An arginine on one strand of the target stood out as the charged residue in a site otherwise built largely from hydrophobic side chains, prolines and glycines. The target was a transporter associated domain-containing protein from Micromonosporaceae, possibly a single domain of it, and the binder was a nanobody. Every structure and binding outcome described here was computed rather than measured.

Target sequence: MVRETDGALLLPGDFPLHDLPDVGVRLTFPLPRDYTTVAGLVLAGLGRLPTGPGDTVRLPGLTVEVVEVADRAVRRVRLRGPAAQC

Starting nanobody: QVQLQESGGGLVQAGGSLRLSCAASGRTSSIKNMGWFRQAPGKEREFVAAISTSIGIIYDADSVKGRFAISRDNAKNTVYLQMNSLKPEDTAVYYCAASLTSSGKLSVSDFSYWGQGTQVTVSS

Here is the predicted structure of the unmutated complex.
Amino acid sequence: MVRETDGALLLPGDFPLHDLPDVGVRLTFPLPRDYTTVAGLVLAGLGRLPTGPGDTVRLPGLTVEVVEVADRAVRRVRLRGPAAQC
Amino acid sequence: QVQLQESGGGLVQAGGSLRLSCAASGRTSSIKNMGWFRQAPGKEREFVAAISTSIGIIYDADSVKGRFAISRDNAKNTVYLQMNSLKPEDTAVYYCAASLTSSGKLSVSDFSYWGQGTQVTVSS
Repeated sequence: MVRETDGALLLPGDFPLHDLPDVGVRLTFPLPRDYTTVAGLVLAGLGRLPTGPGDTVRLPGLTVEVVEVADRAVRRVRLRGPAAQC
Repeated sequence: QVQLQESGGGLVQAGGSLRLSCAASGRTSSIKNMGWFRQAPGKEREFVAAISTSIGIIYDADSVKGRFAISRDNAKNTVYLQMNSLKPEDTAVYYCAASLTSSGKLSVSDFSYWGQGTQVTVSS
């Protein structure tokens, strides 16, 4: 986990969704059963395999941007927005 | 099995705002996405915005990004579309729709249930 100078939060793709509160990210919805990691969230939001850096998924108060893709998997994401800064 | 009821449409001046509501009833536990499509005269029905019922993933069309905001009241099975900075090109019948799949494709064929539509007219 890395906090960038502009306030964005870098997370690995395998970061557990249930651990997001530990890094200051607050989701307003219950966690789903269908996926448990940030990569899973991104794939669910895209509805397709990631094409590369720049793919983006939005939630209330939060934007999740793909930063790194390898082996057809989301390896790293950037979180921005009010939910990631409080 | 699922009934959708829109409200909030009307006539508004360019640059103005409207808020649409869509309440779902019936077997709502099966709904995976709720959202909005619109159809202007002589045009195909086009996707506007949707929100997942799971974690609140937001989808919106490029033509409305930054101007429209979708939200959901989980307790009421209701979604809202806040429409700001309205343009005459936003004039259309707006339809609430519900999808039973978690697909991110968000085409007309992915939505199983539809409301009756509500007219939004933006005058210059």

Residues were numbered sequentially along each chain, without an antibody numbering scheme. In the starting model, the nanobody's Ile58, in CDR2, formed a backbone-to-backbone hydrogen bond with that arginine, target Arg58, while framework Asp60 formed a salt bridge with it. Binder Ile55 lay against target Leu27, Pro32 and Leu59, and binder Ile57 against target Ala44, Gly45 and Val57. Framework Arg72 and Asn74 touched target Phe29. Each candidate was compared with the template, the best design up to that point.

## Candidate 1: S103R

When S103R was introduced into the starting design, predicted binding improved. Neither the serine nor the arginine at this CDR3 position made a steady contact with the target, although binder Ser54 now packed against target Pro32. Any benefit was presumably indirect. This candidate became the template.

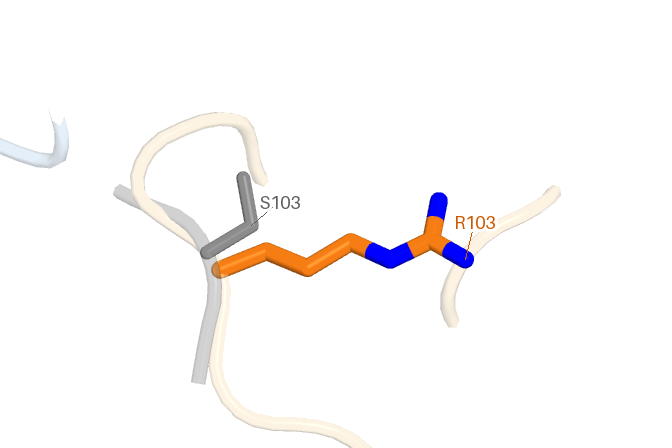
S103R, with no target residue near enough to draw; close-ups show the old side chain in gray, the new in orange and target residues in blue. Each close-up shows one of several predicted models, with close polar atoms joined by dashes; some don't hold up in repeat predictions, and the text doesn't count them.

## Candidate 2: I58V

Introduced into the binder, I58V gave a severely compromised predicted affinity. Besides its backbone hydrogen bond, binder Ile58 had packed against target Arg58, Leu59 and Pro60, whereas the valine variant could not be placed reliably. Valine is one carbon shorter and may have covered this strand too poorly.

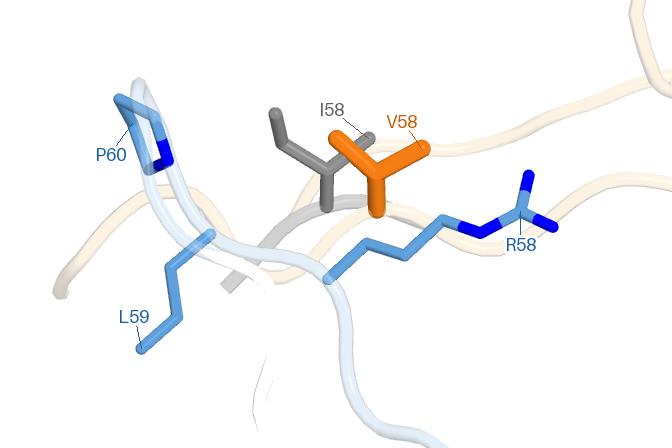
I58V beside target Arg58, Leu59 and Pro60.

## Candidate 3: I51L

The I51L variant showed greatly reduced predicted binding. Ile51, in CDR2, had rested against target Phe29, and with leucine no dependable complex emerged. Because the two side chains are isomers, the position of the branch probably mattered, perhaps in supporting the loop.

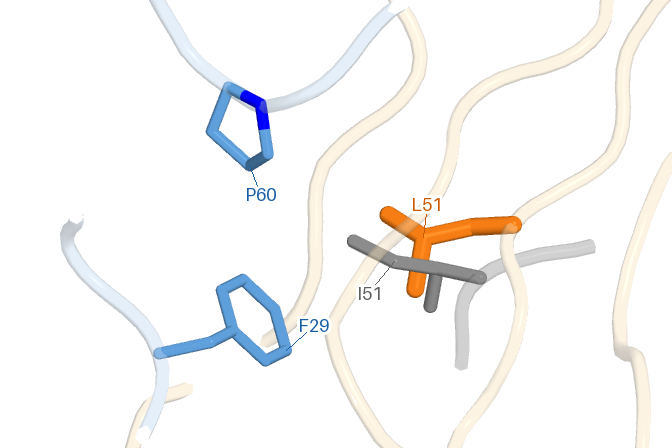
I51L with target Phe29 and Pro60.

## Candidate 4: S54R

With S54R in the template, computed binding declined steeply. The small CDR2 serine had sat against target Pro32, and its replacement left the binding orientation uncertain. A long, charged side chain may have been hard to accommodate so close to the target loop.

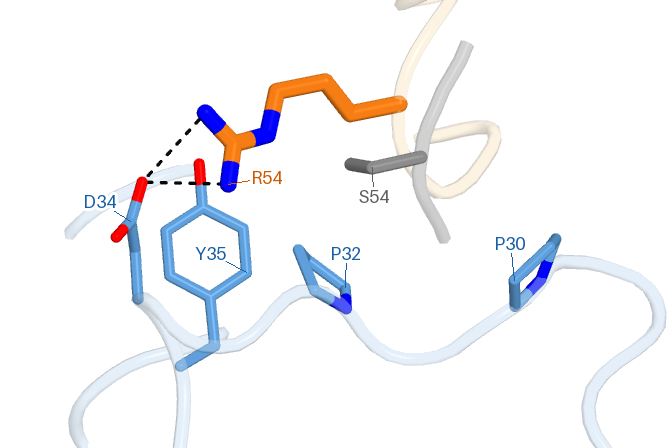
S54R near target Pro30, Pro32, Asp34 and Tyr35.

## Candidate 5: G56L

G56L gave an affinity predicted to be far weaker. Gly56, in CDR2, had only grazed target Phe29, Arg58, Leu59 and Pro60, and the leucine variant found no well-defined position on the target. Glycine permits close approach and unusual backbone angles, either of which a side chain could have disturbed.

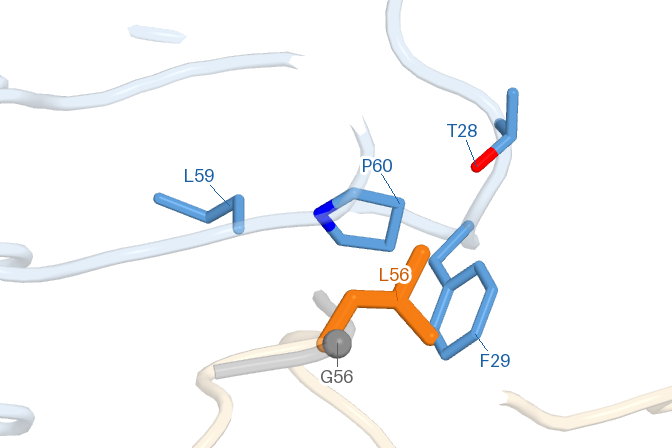
G56L, overlaid on the template's pose, with target Thr28, Phe29, Leu59 and Pro60.

## Candidate 6: Y59F

The Y59F variant showed much poorer binding in the prediction. Tyr59, in CDR2, had packed against Gly45 in the target's helix, but phenylalanine yielded no trustworthy arrangement. Only the hydroxyl had been removed, suggesting that this polar tip mattered even though no hydrogen bond to the target was evident in the template.

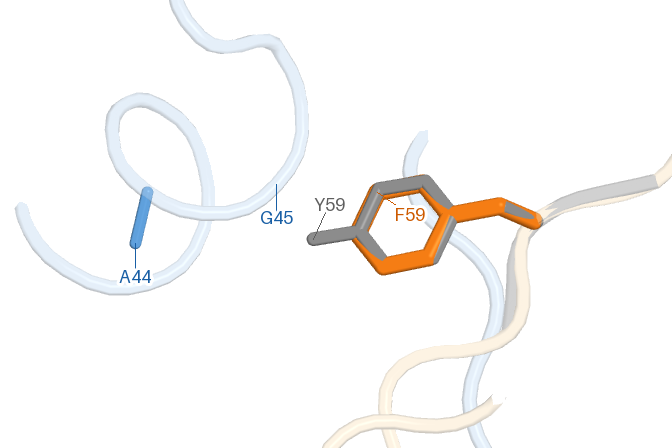
Y59F, superimposed on the template's pose, beside target Ala44 and Gly45.

## Candidate 7: S54M

When S54M was introduced, modelled binding fell sharply. The serine's contact with target Pro32 again gave way to an unresolved complex. Methionine is uncharged, so bulk was a likelier common explanation than charge for the two results at this position.

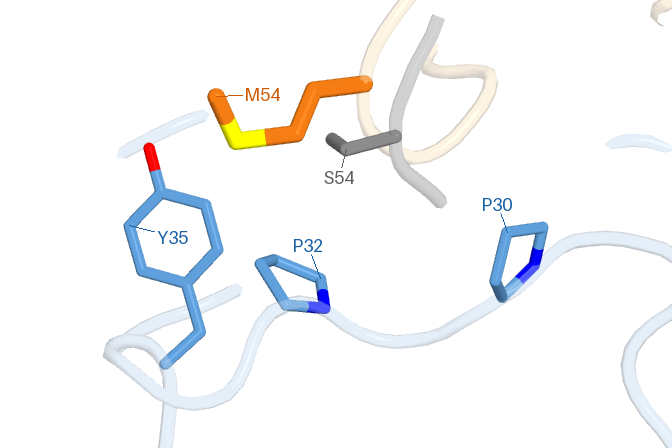
S54M near target Pro30, Pro32 and Tyr35.

## Candidate 8: Y59S

Placed in the binder, Y59S greatly weakened the expected affinity. No reliable pose remained to replace the tyrosine's packing on target Gly45. Serine kept a hydroxyl but held it close to the backbone, so the reach of the ring was apparently needed too.

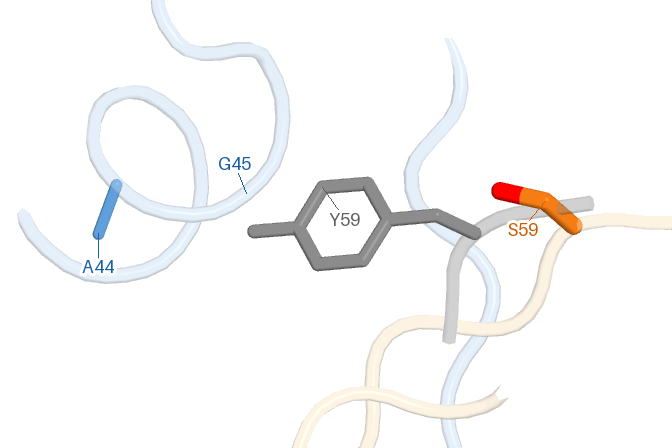
Y59S with target Ala44 and Gly45.

## Candidate 9: G56R

The G56R variant showed a large loss of predicted binding. Where glycine had brushed the target's strand and Phe29, arginine left the binder without a settled placement. As with leucine, added bulk or reduced backbone freedom was a plausible cause.

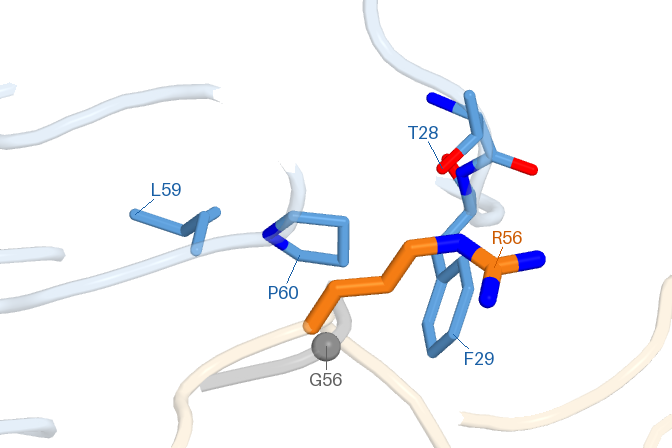
G56R, laid onto the template's pose, with target Thr28, Phe29, Leu59 and Pro60.

## Candidate 10: Y59I

On introduction of Y59I, computed binding dropped heavily. Isoleucine did not reproduce the tyrosine's fit against target Gly45, and the complex was poorly defined. Together, the substitutions here suggested that a ring alone, a hydroxyl alone or aliphatic bulk could not stand in for tyrosine.

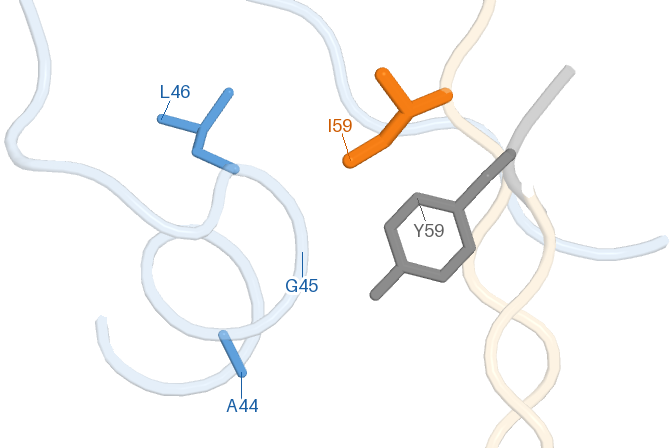
Y59I beside target Ala44, Gly45 and Leu46.

## Candidate 11: I58L

Introduced into the binder, I58L gave a greatly improved predicted affinity. Leucine preserved both the backbone hydrogen bond to target Arg58 and the packing on Arg58, Leu59 and Pro60. Elsewhere, binder Ser102 gained a hydrogen bond to target Asp34.

Since position 58 kept the same partners, its contacts alone did not explain the gain. Leucine branches farther from the backbone than isoleucine or valine and may have fitted the strand more comfortably. The template now carried S103R+I58L.

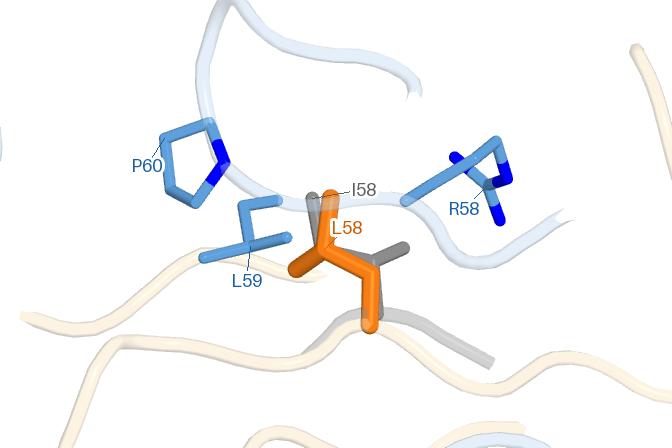
I58L against target Arg58, Leu59 and Pro60.

## Candidate 12: S107R

The S107R variant showed essentially unchanged predicted binding. This CDR3 position had no lasting target contact with either residue. Added positive charge was evidently not a general benefit in this loop, and the template was retained.

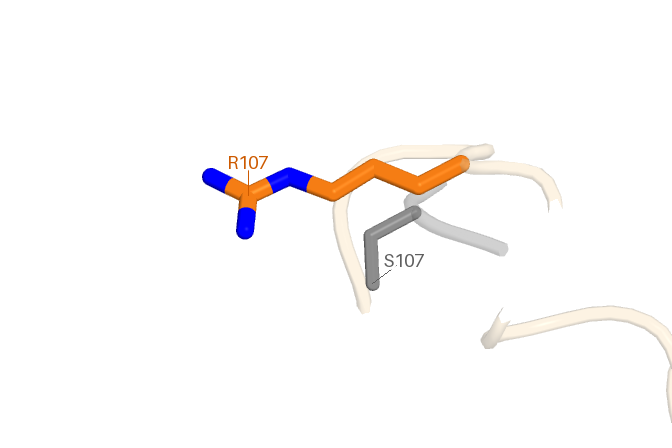
S107R, with no target residue close enough to be shown.

## Candidate 13: I57F

When I57F entered the template, modelled binding improved greatly. Phenylalanine kept the isoleucine's contacts with target Ala44, Gly45 and Val57 and also reached Leu41 and Leu59. The ring probably filled the hydrophobic space between helix and strand more completely.

Its neighbors adjusted as well. Binder Tyr59 gained a hydrogen bond to the backbone of target Gly45, and binder Ile55 gave up a contact with target Leu17 while gaining Phe29 and Pro30. Binder Ile51 and Ser54 lost their respective contacts with target Phe29 and Pro32, suggesting that those contacts were dispensable. S103R+I58L+I57F became the template.

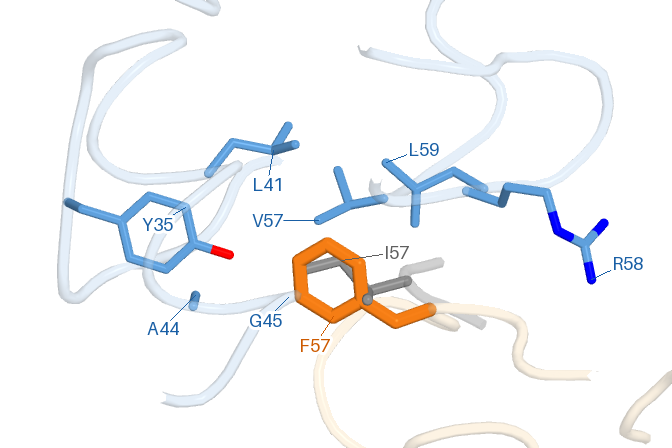
I57F among target Tyr35, Leu41, Ala44, Gly45, Val57, Arg58 and Leu59.

## Candidate 14: S102T

S102T left the expected affinity about the same. In this template, Ser102 of CDR3 no longer had a steady partner, and threonine only skimmed target Gly47. The extra methyl group apparently added little and was not kept.

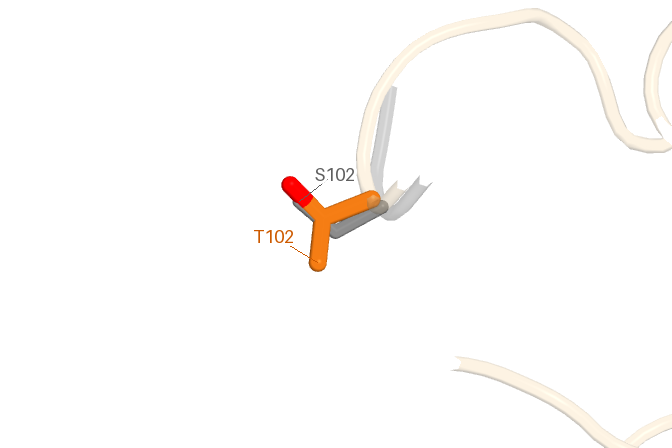
S102T, with no target residue within drawing range.

## Candidate 15: S29F

The S29F variant showed predicted binding similar to the template's. Neither side chain at this CDR1 position engaged the target consistently. An aromatic ring seemed to offer nothing without a surface to meet, and serine was retained.

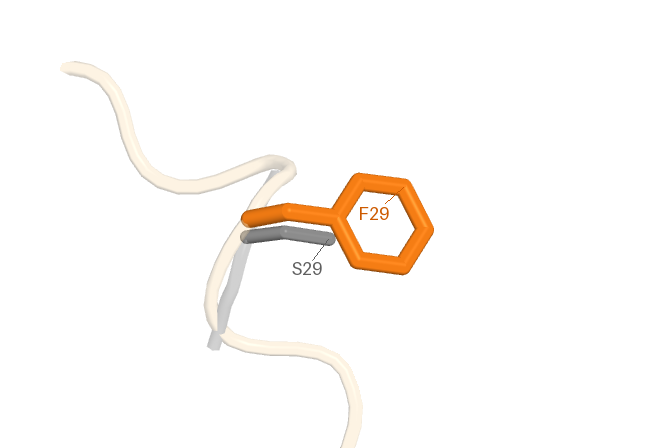
S29F in the binder, with no target residue near enough to appear.

## Candidate 16: F57W

When F57W was introduced, computed binding declined markedly. Tryptophan touched the same target residues as phenylalanine: Leu41, Ala44, Gly45, Val57 and Leu59. However, binder Ile55 lost target Pro30, and binder Tyr59 lost its hydrogen bond to target Gly45. The larger ring probably exceeded the available space and displaced its neighbors, so phenylalanine stayed.

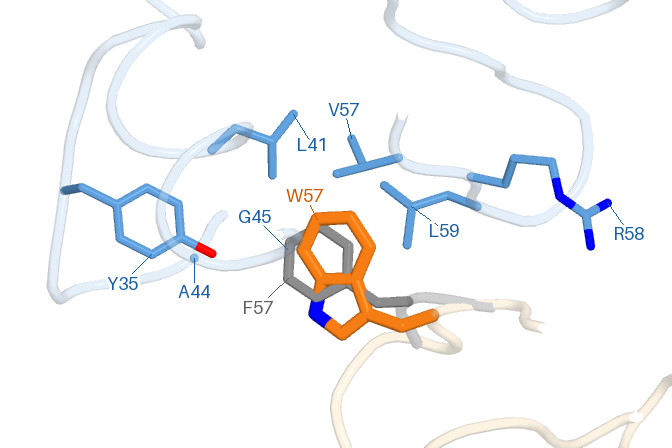
F57W among target Tyr35, Leu41, Ala44, Gly45, Val57, Arg58 and Leu59.

## Candidate 17: G56F

Introduced into the binder, G56F gave a compromised predicted affinity. Glycine had lightly touched target Arg58, Leu59 and Pro60, whereas phenylalanine packed on Phe29, Pro30 and Pro60. Meanwhile, binder Ile55 lost target Pro30 and Leu59. The decline was milder than with leucine or arginine on an earlier template, but again suggested that a large side chain here disturbed the loop's fit. Glycine was kept.

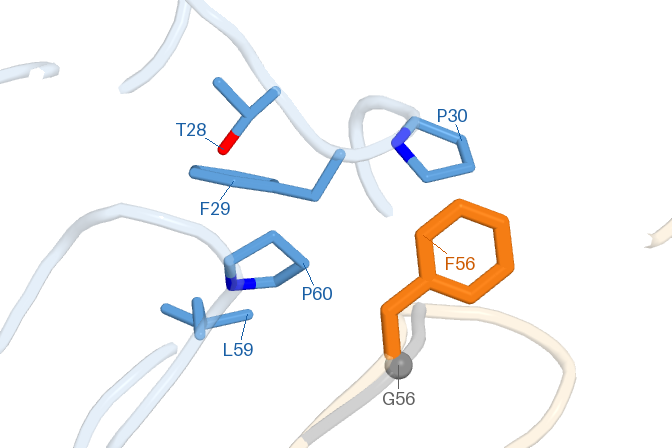
G56F with target Thr28, Phe29, Pro30, Leu59 and Pro60.

## What the predictions favored

The best design was candidate 13, S103R+I58L+I57F. It was predicted to bind far better than the starting nanobody, and its interface was modelled with confidence.

Final sequence: QVQLQESGGGLVQAGGSLRLSCAASGRTSSIKNMGWFRQAPGKEREFVAAISTSIGFLYDADSVKGRFAISRDNAKNTVYLQMNSLKPEDTAVYYCAASLTSRGKLSVSDFSYWGQGTQVTVSS

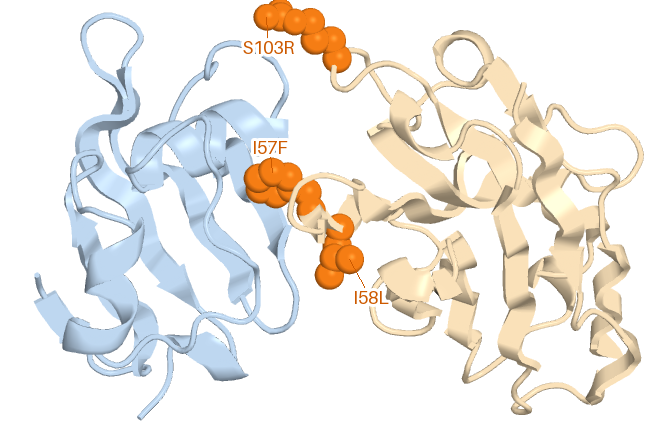
The final complex, with the target in pale blue, the binder in pale orange and side chains that differ from the start as orange spheres.

The predictions favored an interface carried by binder residues 55 to 60. Phenylalanine suited position 57, between the target's helix and strand, where isoleucine reached less far and tryptophan seemed too large. Leucine was preferred at 58, packing on the strand while its backbone bonded to target Arg58. Position 59 called for tyrosine, probably for both its ring and its hydroxyl, to engage the backbone of target Gly45. Ile55 covered target Phe29, Pro30, Pro32 and Leu59, and Asp60 paired with target Arg58, although neither binder position was varied.

Around this core, the models favored keeping Ile51, a small residue at 54 and glycine at 56. Arg103 helped for reasons the contacts did not reveal, while the other CDR1 and CDR3 substitutions made little difference. The changes to avoid, by these predictions, were bulk at 54 or 56, an oversized ring at 57, a shorter side chain at 58 and loss of the tyrosine at 59.